# Designing a minibinder against corrinoid adenosyltransferase

The target is a bacterial corrinoid adenosyltransferase.

Target sequence: MKLFNKKGDEGYTSMLYGQRIRKSDPRPETYGTLDEANSTLGFARALSRNERVKEIIYKVQEMLFVIGGELATDPKDYGKLKKKIEEEDIQELQNLIEEMEDKIKLPKSFIIPGTSLASASLDMARTIIRRGERRAVGLKEDNILLNDKILAYLNRSADLIFTLARYEESPDGGDI

Starting binder sequence: RKAWVVPASSMDSPIDGINNAEELDEDDAEDIEDVFAEFEGVSIIPFAESDDYDFYLAGPDTLVIVEK

Computed backbone of the complex, before any changes:
């Protein structure tokens, strides 16, 4: 039973607009990793008790879907996408990092991750985003990354998620 | 104009929703104004298009498909 041309059951998946590729292709490996990060952020958002943190997580989740669409689209169809990561999206992440850092009193001692379920799940999402970023760098090295701004977005989003996790650990982030 | 609300629970992924838009059940179609009223207060991102449809992301888990 080795029919490598059969859909679904032979290790193939569809990209956006119908191109069939192997599930082990670096593109579905990359956007699948970001889908995992998105699900983990959803878990963190459900656990967070801070409305501003929930709003920020939701925005990152939306942009991870946008990135997934870009990564899943061949060059011939790329013009059909209405939203792509742009410099403004990266600047928004930087502004959010600064907003949240202004609310955190930096401890002078080493912080042990895992203080709360919300902060632990954010730290999980951060590490998954960083894995997705490494895979996206691989796409760039193979000349199949169509938008280099994705790399900056993923890098900056990991920094933002780190800051959110620290905020969730602060006295304001928890009646923990 | 007709629209379809396709939550993640109804399909394997938003990619499948876009790729299979020609297979949408016309009995599930809604008025576009009713659909967008349903998502009042939710960020709606114009995501993609095809010859016959516009695709929107409504939050992190819902695809809205609009007939052109």
């Amino acid at each position: 039973m080795k029919l490598f041309n059969k859909k679904g059951d032979e290790g193939y998946t569809s990209m956006l607009y119908g191109q069939r590729i192997r599930k082990s292709d670096p593109r579905p490996e990359t956007y699948g990793t970001l889908d995992e990060a998105n699900s983990t952020l959803g878990f963190a958002r459900a656990l967070s008790r801070n409305e501003r943190v929930k709003e920020i997580i939701y925005k990152v989740q939306e942009m991870l879907f946008v990135i997934g669409g870009e990564l899943a689209t061949d060059p011939k169809d790329y013009g059909k996408l209405k939203k792509k990561i742009e410099e403004e999206d990266i600047q928004e992440l930087q502004n959010l990092i600064e907003e949240m850092e202004d609310k955190i009193k930096l401890p002078k001692s080493f912080i042990i991750p895992g203080t709360s379920l919300a902060s632990a799940s954010l730290d999980m999402a951060r590490t998954i985003i960083r894995r997705g970023e490494r895979r996206a760098v691989g796409l760039k090295e193979d000349n199949i990354l169509l938008n280099d701004k994705i790399l900056a977005y993923l890098n900056r989003s990991a920094d933002l998620i780190f800051t959110l996790a620290r905020y969730e650990e602060s006295p304001d982030g928890g009646d923990i | 104009r007709k629209a379809w609300v396709v939550p993640a629970s109804s399909m394997d992924s938003p990619i499948d929703g876009i790729n299979n838009a020609e297979e949408l059940d016309e009995d599930d179609a809604e008025d576009i104004e009713d659909v967008f009223a349903e998502f009042e207060g939710v960020s709606i991102i114009p995501f993609a298009e095809s010859d016959d449809y516009d695709f929107y992301l409504a939050g992190p888990d819902t695809l809205v498909i609009v007939e052109k």

All structures and binding outcomes here are computed predictions, with no experimental measurements behind them.

Mutant 1. F47L alters the binder's second strand, where Phe47 packs on target Phe65 and Gly69 and forms a backbone hydrogen bond with Lys82. Our model estimates that binding is essentially unchanged, so the starting design remains the running best. Leucine keeps the bond and the Phe65 contact while trading Gly69 for Val66, suggesting that a ring is dispensable here.

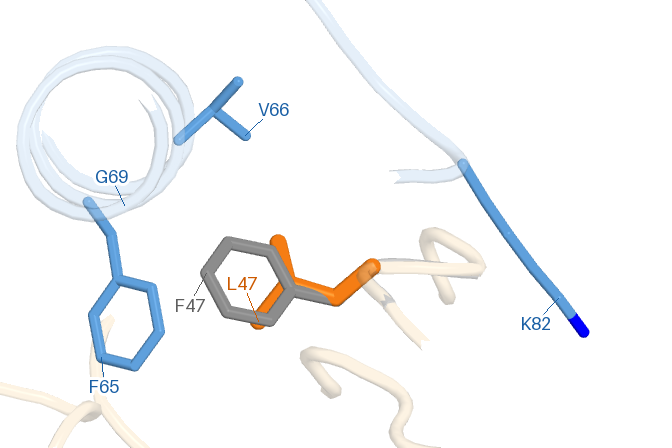
F47L near target Phe65, Val66, Gly69 and Lys82, with the old side chain gray, the new one orange and target residues blue. Each close-up shows one of several predicted models, with close polar atoms joined by dashes; only those that persist from model to model count as bonds in the text.

Mutant 2. E49R reverses the charge of binder Glu49, which lies against target Lys80 and Lys82 and hydrogen-bonds through its backbone to Tyr17 and Lys80. The predicted verdict is that binding worsens. No reliable bound arrangement emerges, plausibly because the two lysines suit a negative neighbor and repel arginine.

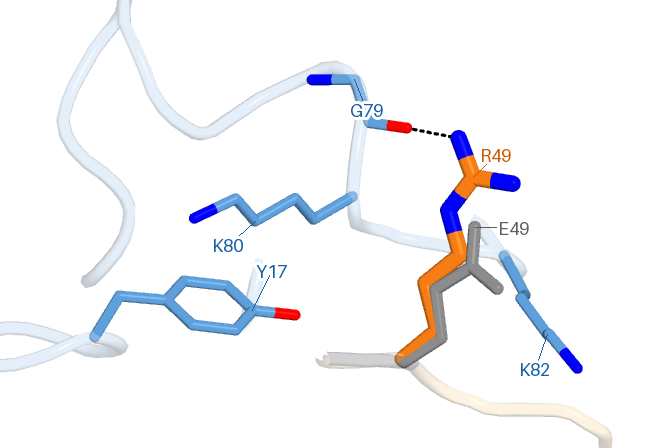
E49R near target Tyr17, Lys80 and Lys82.

Mutant 3. F47Q puts a polar amide in place of the binder ring that touches target Phe65 and Gly69. It leaves the binder's predicted hold looser than that of the running best. The complex cannot be modelled with confidence; glutamine is probably too polar for this hydrophobic patch.

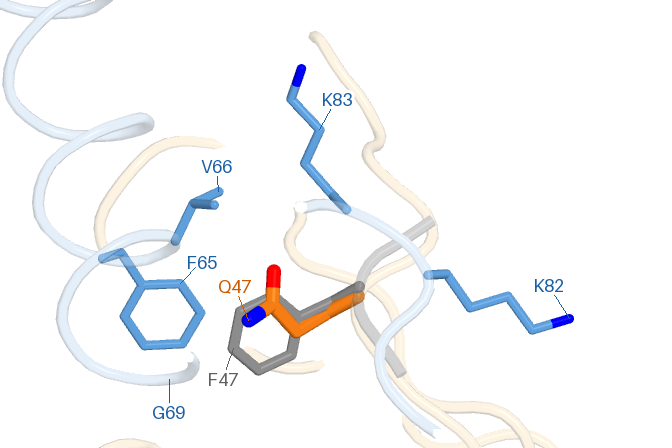
F47Q near target Phe65, Val66 and Gly69.

Mutant 4. L57I changes Leu57, which rests on target Phe65 from the binder's third strand. The edit is predicted to be a wash and is not kept. Isoleucine also touches Phe65, so either branching pattern seems to serve.

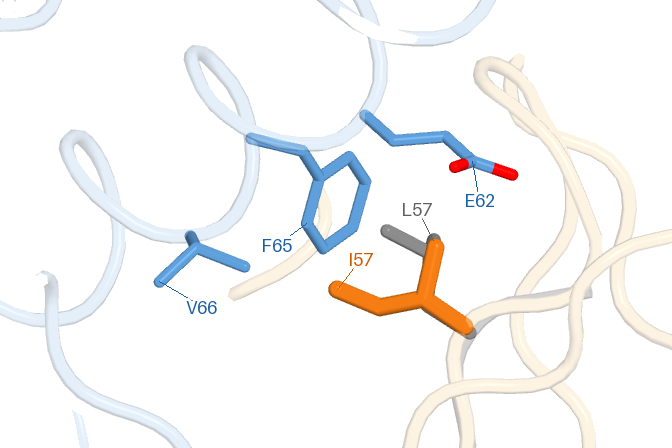
L57I near target Glu62, Phe65 and Val66.

Mutant 5. V42I enlarges Val42, a binder loop residue that only grazes target Tyr58. Our calculations indicate that it is neutral toward complex formation. Isoleucine remains at the fringe, where an extra carbon apparently adds little. Elsewhere, binder Phe47 loses contact with target Gly69.

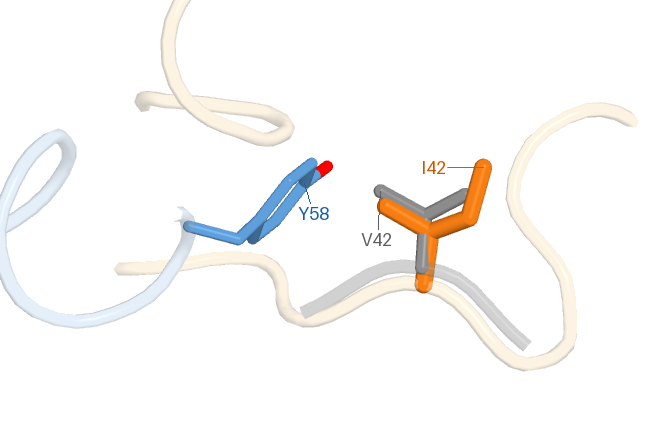
V42I near target Tyr58.

Mutant 6. P60Y replaces a binder loop proline that packs against target Tyr58 and Gln61. The model estimates about the same binding, so proline stays. Tyrosine keeps both contacts and adds a backbone hydrogen bond to Tyr58, a gain perhaps offset by the loss of proline's rigidity.

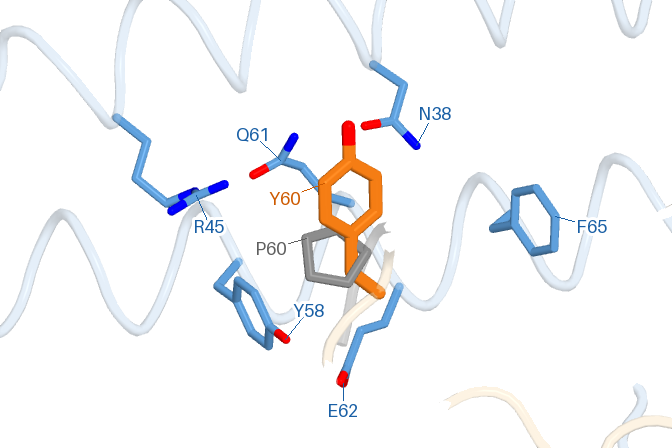
P60Y near target Tyr58, Gln61, Glu62 and Phe65.

Mutant 7. F47I substitutes a branched aliphatic side chain for the binder ring lying on target Phe65 and Gly69. The computed verdict is steady binding. Isoleucine gives up Gly69 but retains Phe65 and the backbone bond to Lys82, again suggesting that hydrophobicity matters more than exact shape. Binder Val6 also picks up target Met1 and Leu3, without evident net benefit.

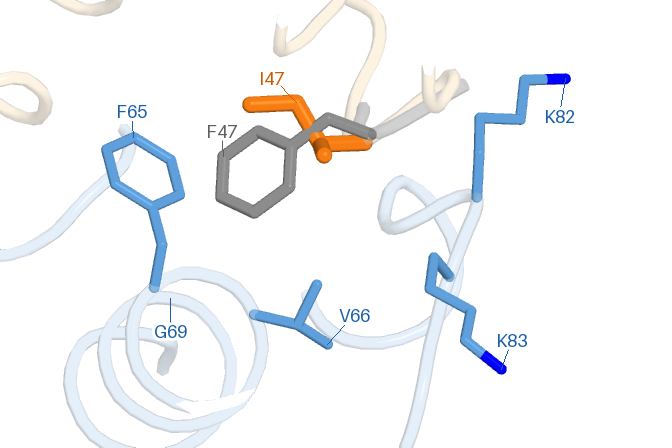
F47I near target Phe65, Gly69 and Lys82.

Mutant 8. F47D introduces a short, charged side chain where binder Phe47 meets target Phe65 and Gly69. The predicted hold becomes far looser than that of the running best, and the binder's placement is uncertain. Burying a carboxylate against a nonpolar surface probably costs even more than burying glutamine's neutral amide.

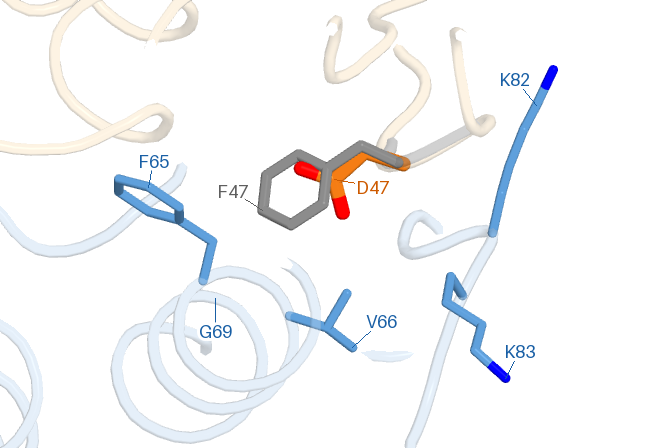
F47D, overlaid on the earlier design's pose, near target Phe65, Val66 and Gly69.

Mutant 9. F47Y adds a hydroxyl to the same binder ring, the partner of target Phe65 and Gly69. In the prediction it is likely a wash, and Phe47 stays. Tyrosine loses Gly69, keeps Phe65 and makes backbone hydrogen bonds with both Lys82 and Lys83, while binder Pro60 gains target Glu62. A polar tip seems acceptable when a ring supplies the packing.

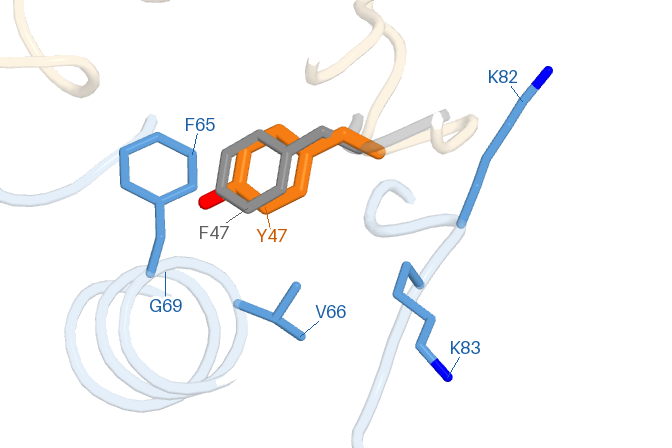
F47Y near target Phe65, Lys82 and Lys83.

Mutant 10. I15L alters the binder's first helix, where Ile15 touches target Leu16, Tyr31 and Ala72. Our calculations find it neutral toward complex formation, and it is not adopted. Leucine keeps Leu16 but exchanges the other two for Phe65, and binder Pro60 gains target Glu62. One set of nonpolar contacts appears to compensate for another.

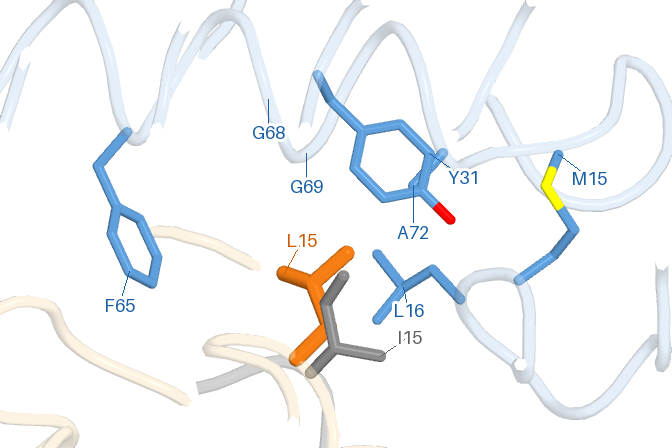
I15L near target Leu16, Tyr31, Phe65 and Ala72.

Mutant 11. A48Q lengthens Ala48 in the binder's second strand, which lightly brushes target Tyr17, Lys80, Leu81 and Lys82. The model estimates diminished binding and yields no dependable complex. Glutamine may crowd a narrow space between the neighboring backbone hydrogen bonds.

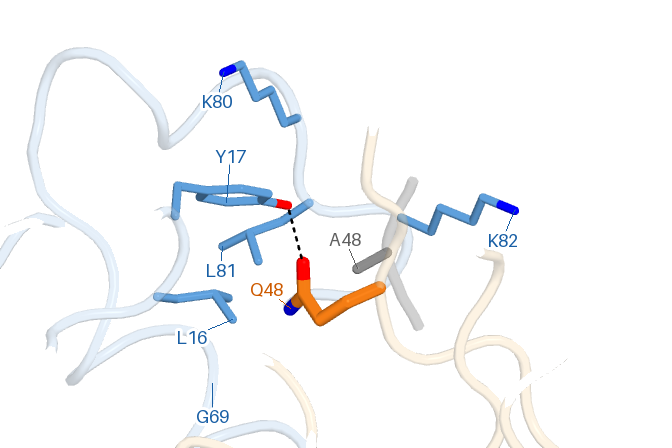
A48Q near target Tyr17, Lys80, Leu81 and Lys82.

Mutant 12. I45V trims one carbon from Ile45, which packs on target Glu62 and Lys83 from the binder's second strand. The predicted verdict is worsened binding. With no trustworthy docking to inspect, a reasonable inference is that isoleucine's full length is needed to cover the nonpolar stems of those charged residues.

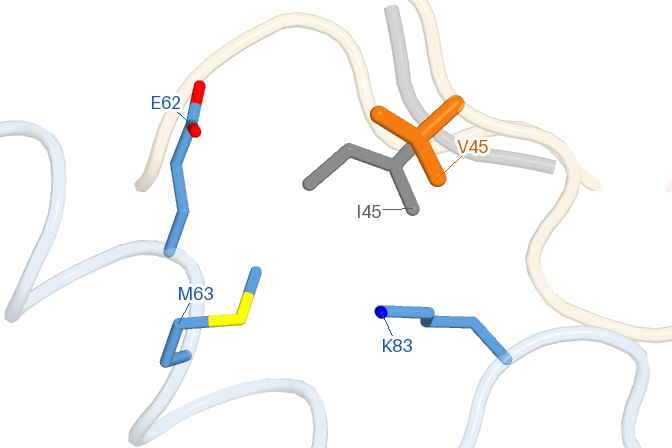
I45V near target Glu62, Met63 and Lys83.

Mutant 13. G59M gives a side chain to Gly59, a binder loop residue in slight contact with target Tyr58 and Glu62. It loosens the modelled hold relative to the running best. The bound geometry is unresolved; methionine may lack room, or the loop may need backbone angles that glycine adopts most easily.

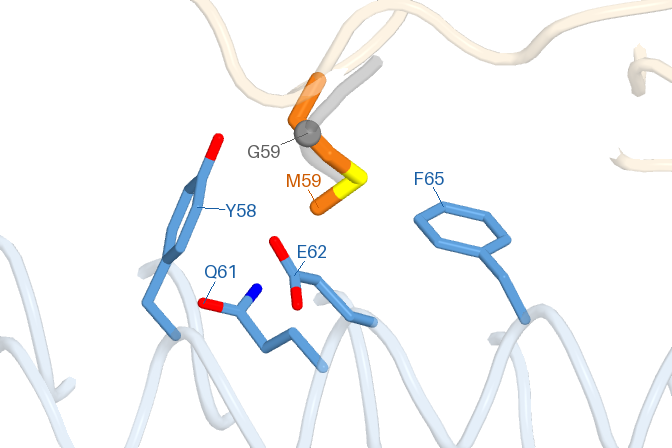
G59M near target Tyr58, Gln61 and Glu62.

Mutant 14. I45G removes the binder side chain that lies against target Glu62 and Lys83. This is a predicted setback, with no well-defined complex. As with valine, lost packing is the likely cause, and glycine may also destabilize the strand.

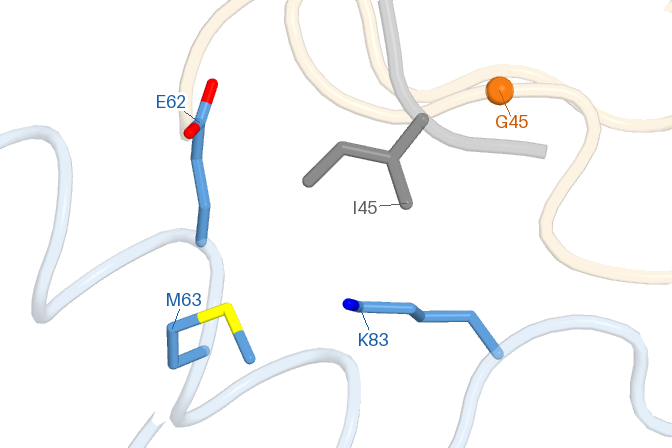
I45G near target Glu62, Met63 and Lys83.

Mutant 15. L57E places a negative charge where binder Leu57 contacts target Phe65. Our calculations indicate that it disfavors complex formation, and they settle on no convincing binding mode. Since isoleucine is tolerated, the likely problem is a carboxylate facing an aromatic ring, with target Glu62 nearby.

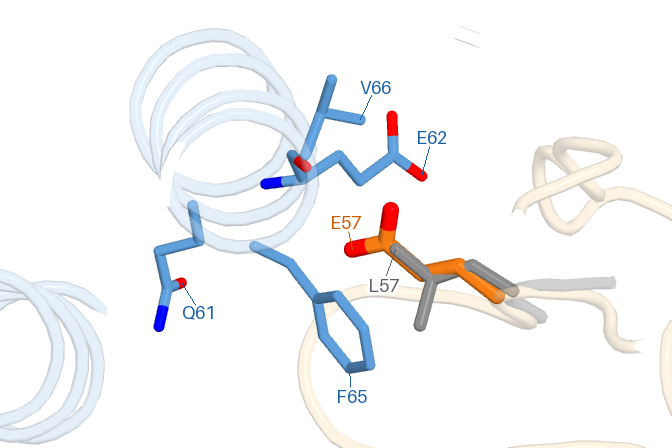
L57E near target Glu62, Phe65 and Val66.

Mutant 16. A8F enlarges Ala8, a binder loop residue with no consistent target contact. The model estimates that it boosts binding, and this mutant becomes the running best. Phe8 reaches target Phe65, probably burying more nonpolar surface from a previously idle position.

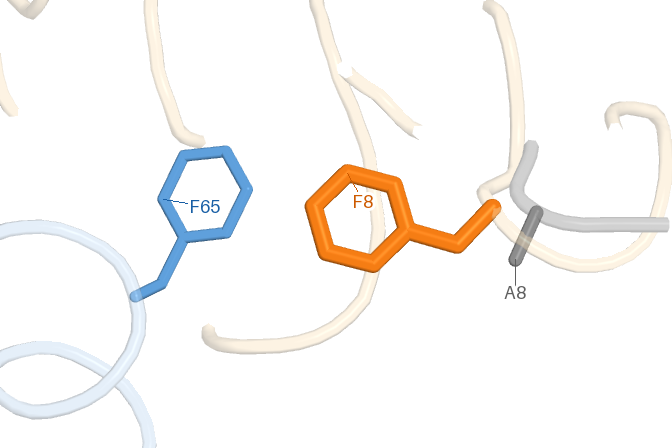
A8F near target Phe65.

Mutant 17. P14M, made on the design carrying A8F, replaces a proline in the binder's first helix that packs on target Phe65. The predicted verdict is greatly improved binding, and the edit is kept. Met14 still touches Phe65, while binder Met11 now packs on target Tyr31 and Leu34 and forms a backbone hydrogen bond to Asp35. Removing proline may let the helix settle differently and bring Met11 to the surface of the target.

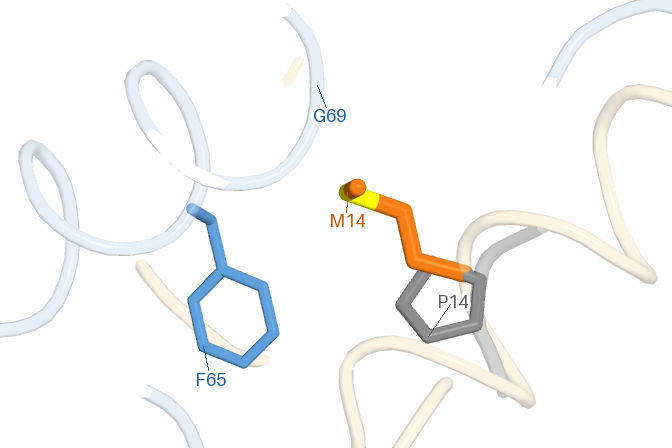
P14M near target Phe65 and Gly69.

The best design overall carries A8F and P14M. It is predicted to bind far better than the start, with a confidently modelled interface.

Final binder sequence: RKAWVVPFSSMDSMIDGINNAEELDEDDAEDIEDVFAEFEGVSIIPFAESDDYDFYLAGPDTLVIVEK

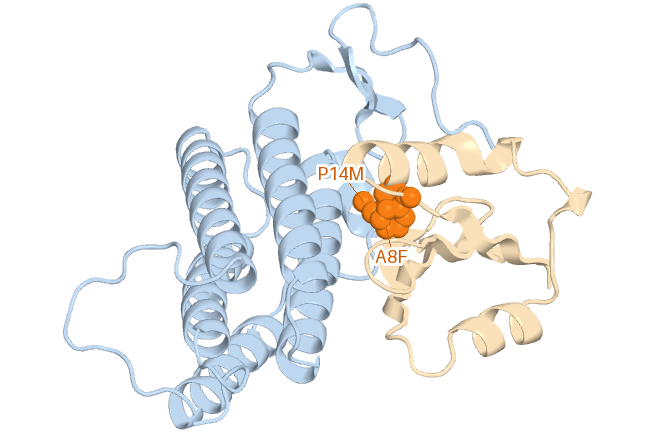
The final complex, with the target pale blue, the binder pale orange and side chains that differ from the start as orange spheres.

The predictions favor a binder that surrounds target Phe65 with nonpolar side chains. In the final model, binder Phe8, Met11, Met14 and Pro60 all touch it, and Met11 extends to target Tyr31, Leu34, Leu64 and Gly68. Methionine is preferred to proline at binder position 14. Along that helix, Ile15 (or leucine) and Ile18 cover target Leu16, while Asn19 hydrogen-bonds to the backbone of target Met15 and Tyr17.

The binder's second strand supplies the other anchor, pairing through its backbone with target Lys80, Lys82 and Lys83. Here the predictions favor isoleucine at 45, a sizable hydrophobic or aromatic residue at 47, a small one at 48 and glutamate at 49, with binder Asp54 forming a salt bridge to target Lys82. Leucine or isoleucine suits binder position 57, and positions 42 and 60 tolerate the replacements tried. The changes to avoid, by these calculations, are glutamine or aspartate at 47, negative charge at 57, positive charge at 49, a shorter side chain at 45, and added bulk at 48 or 59.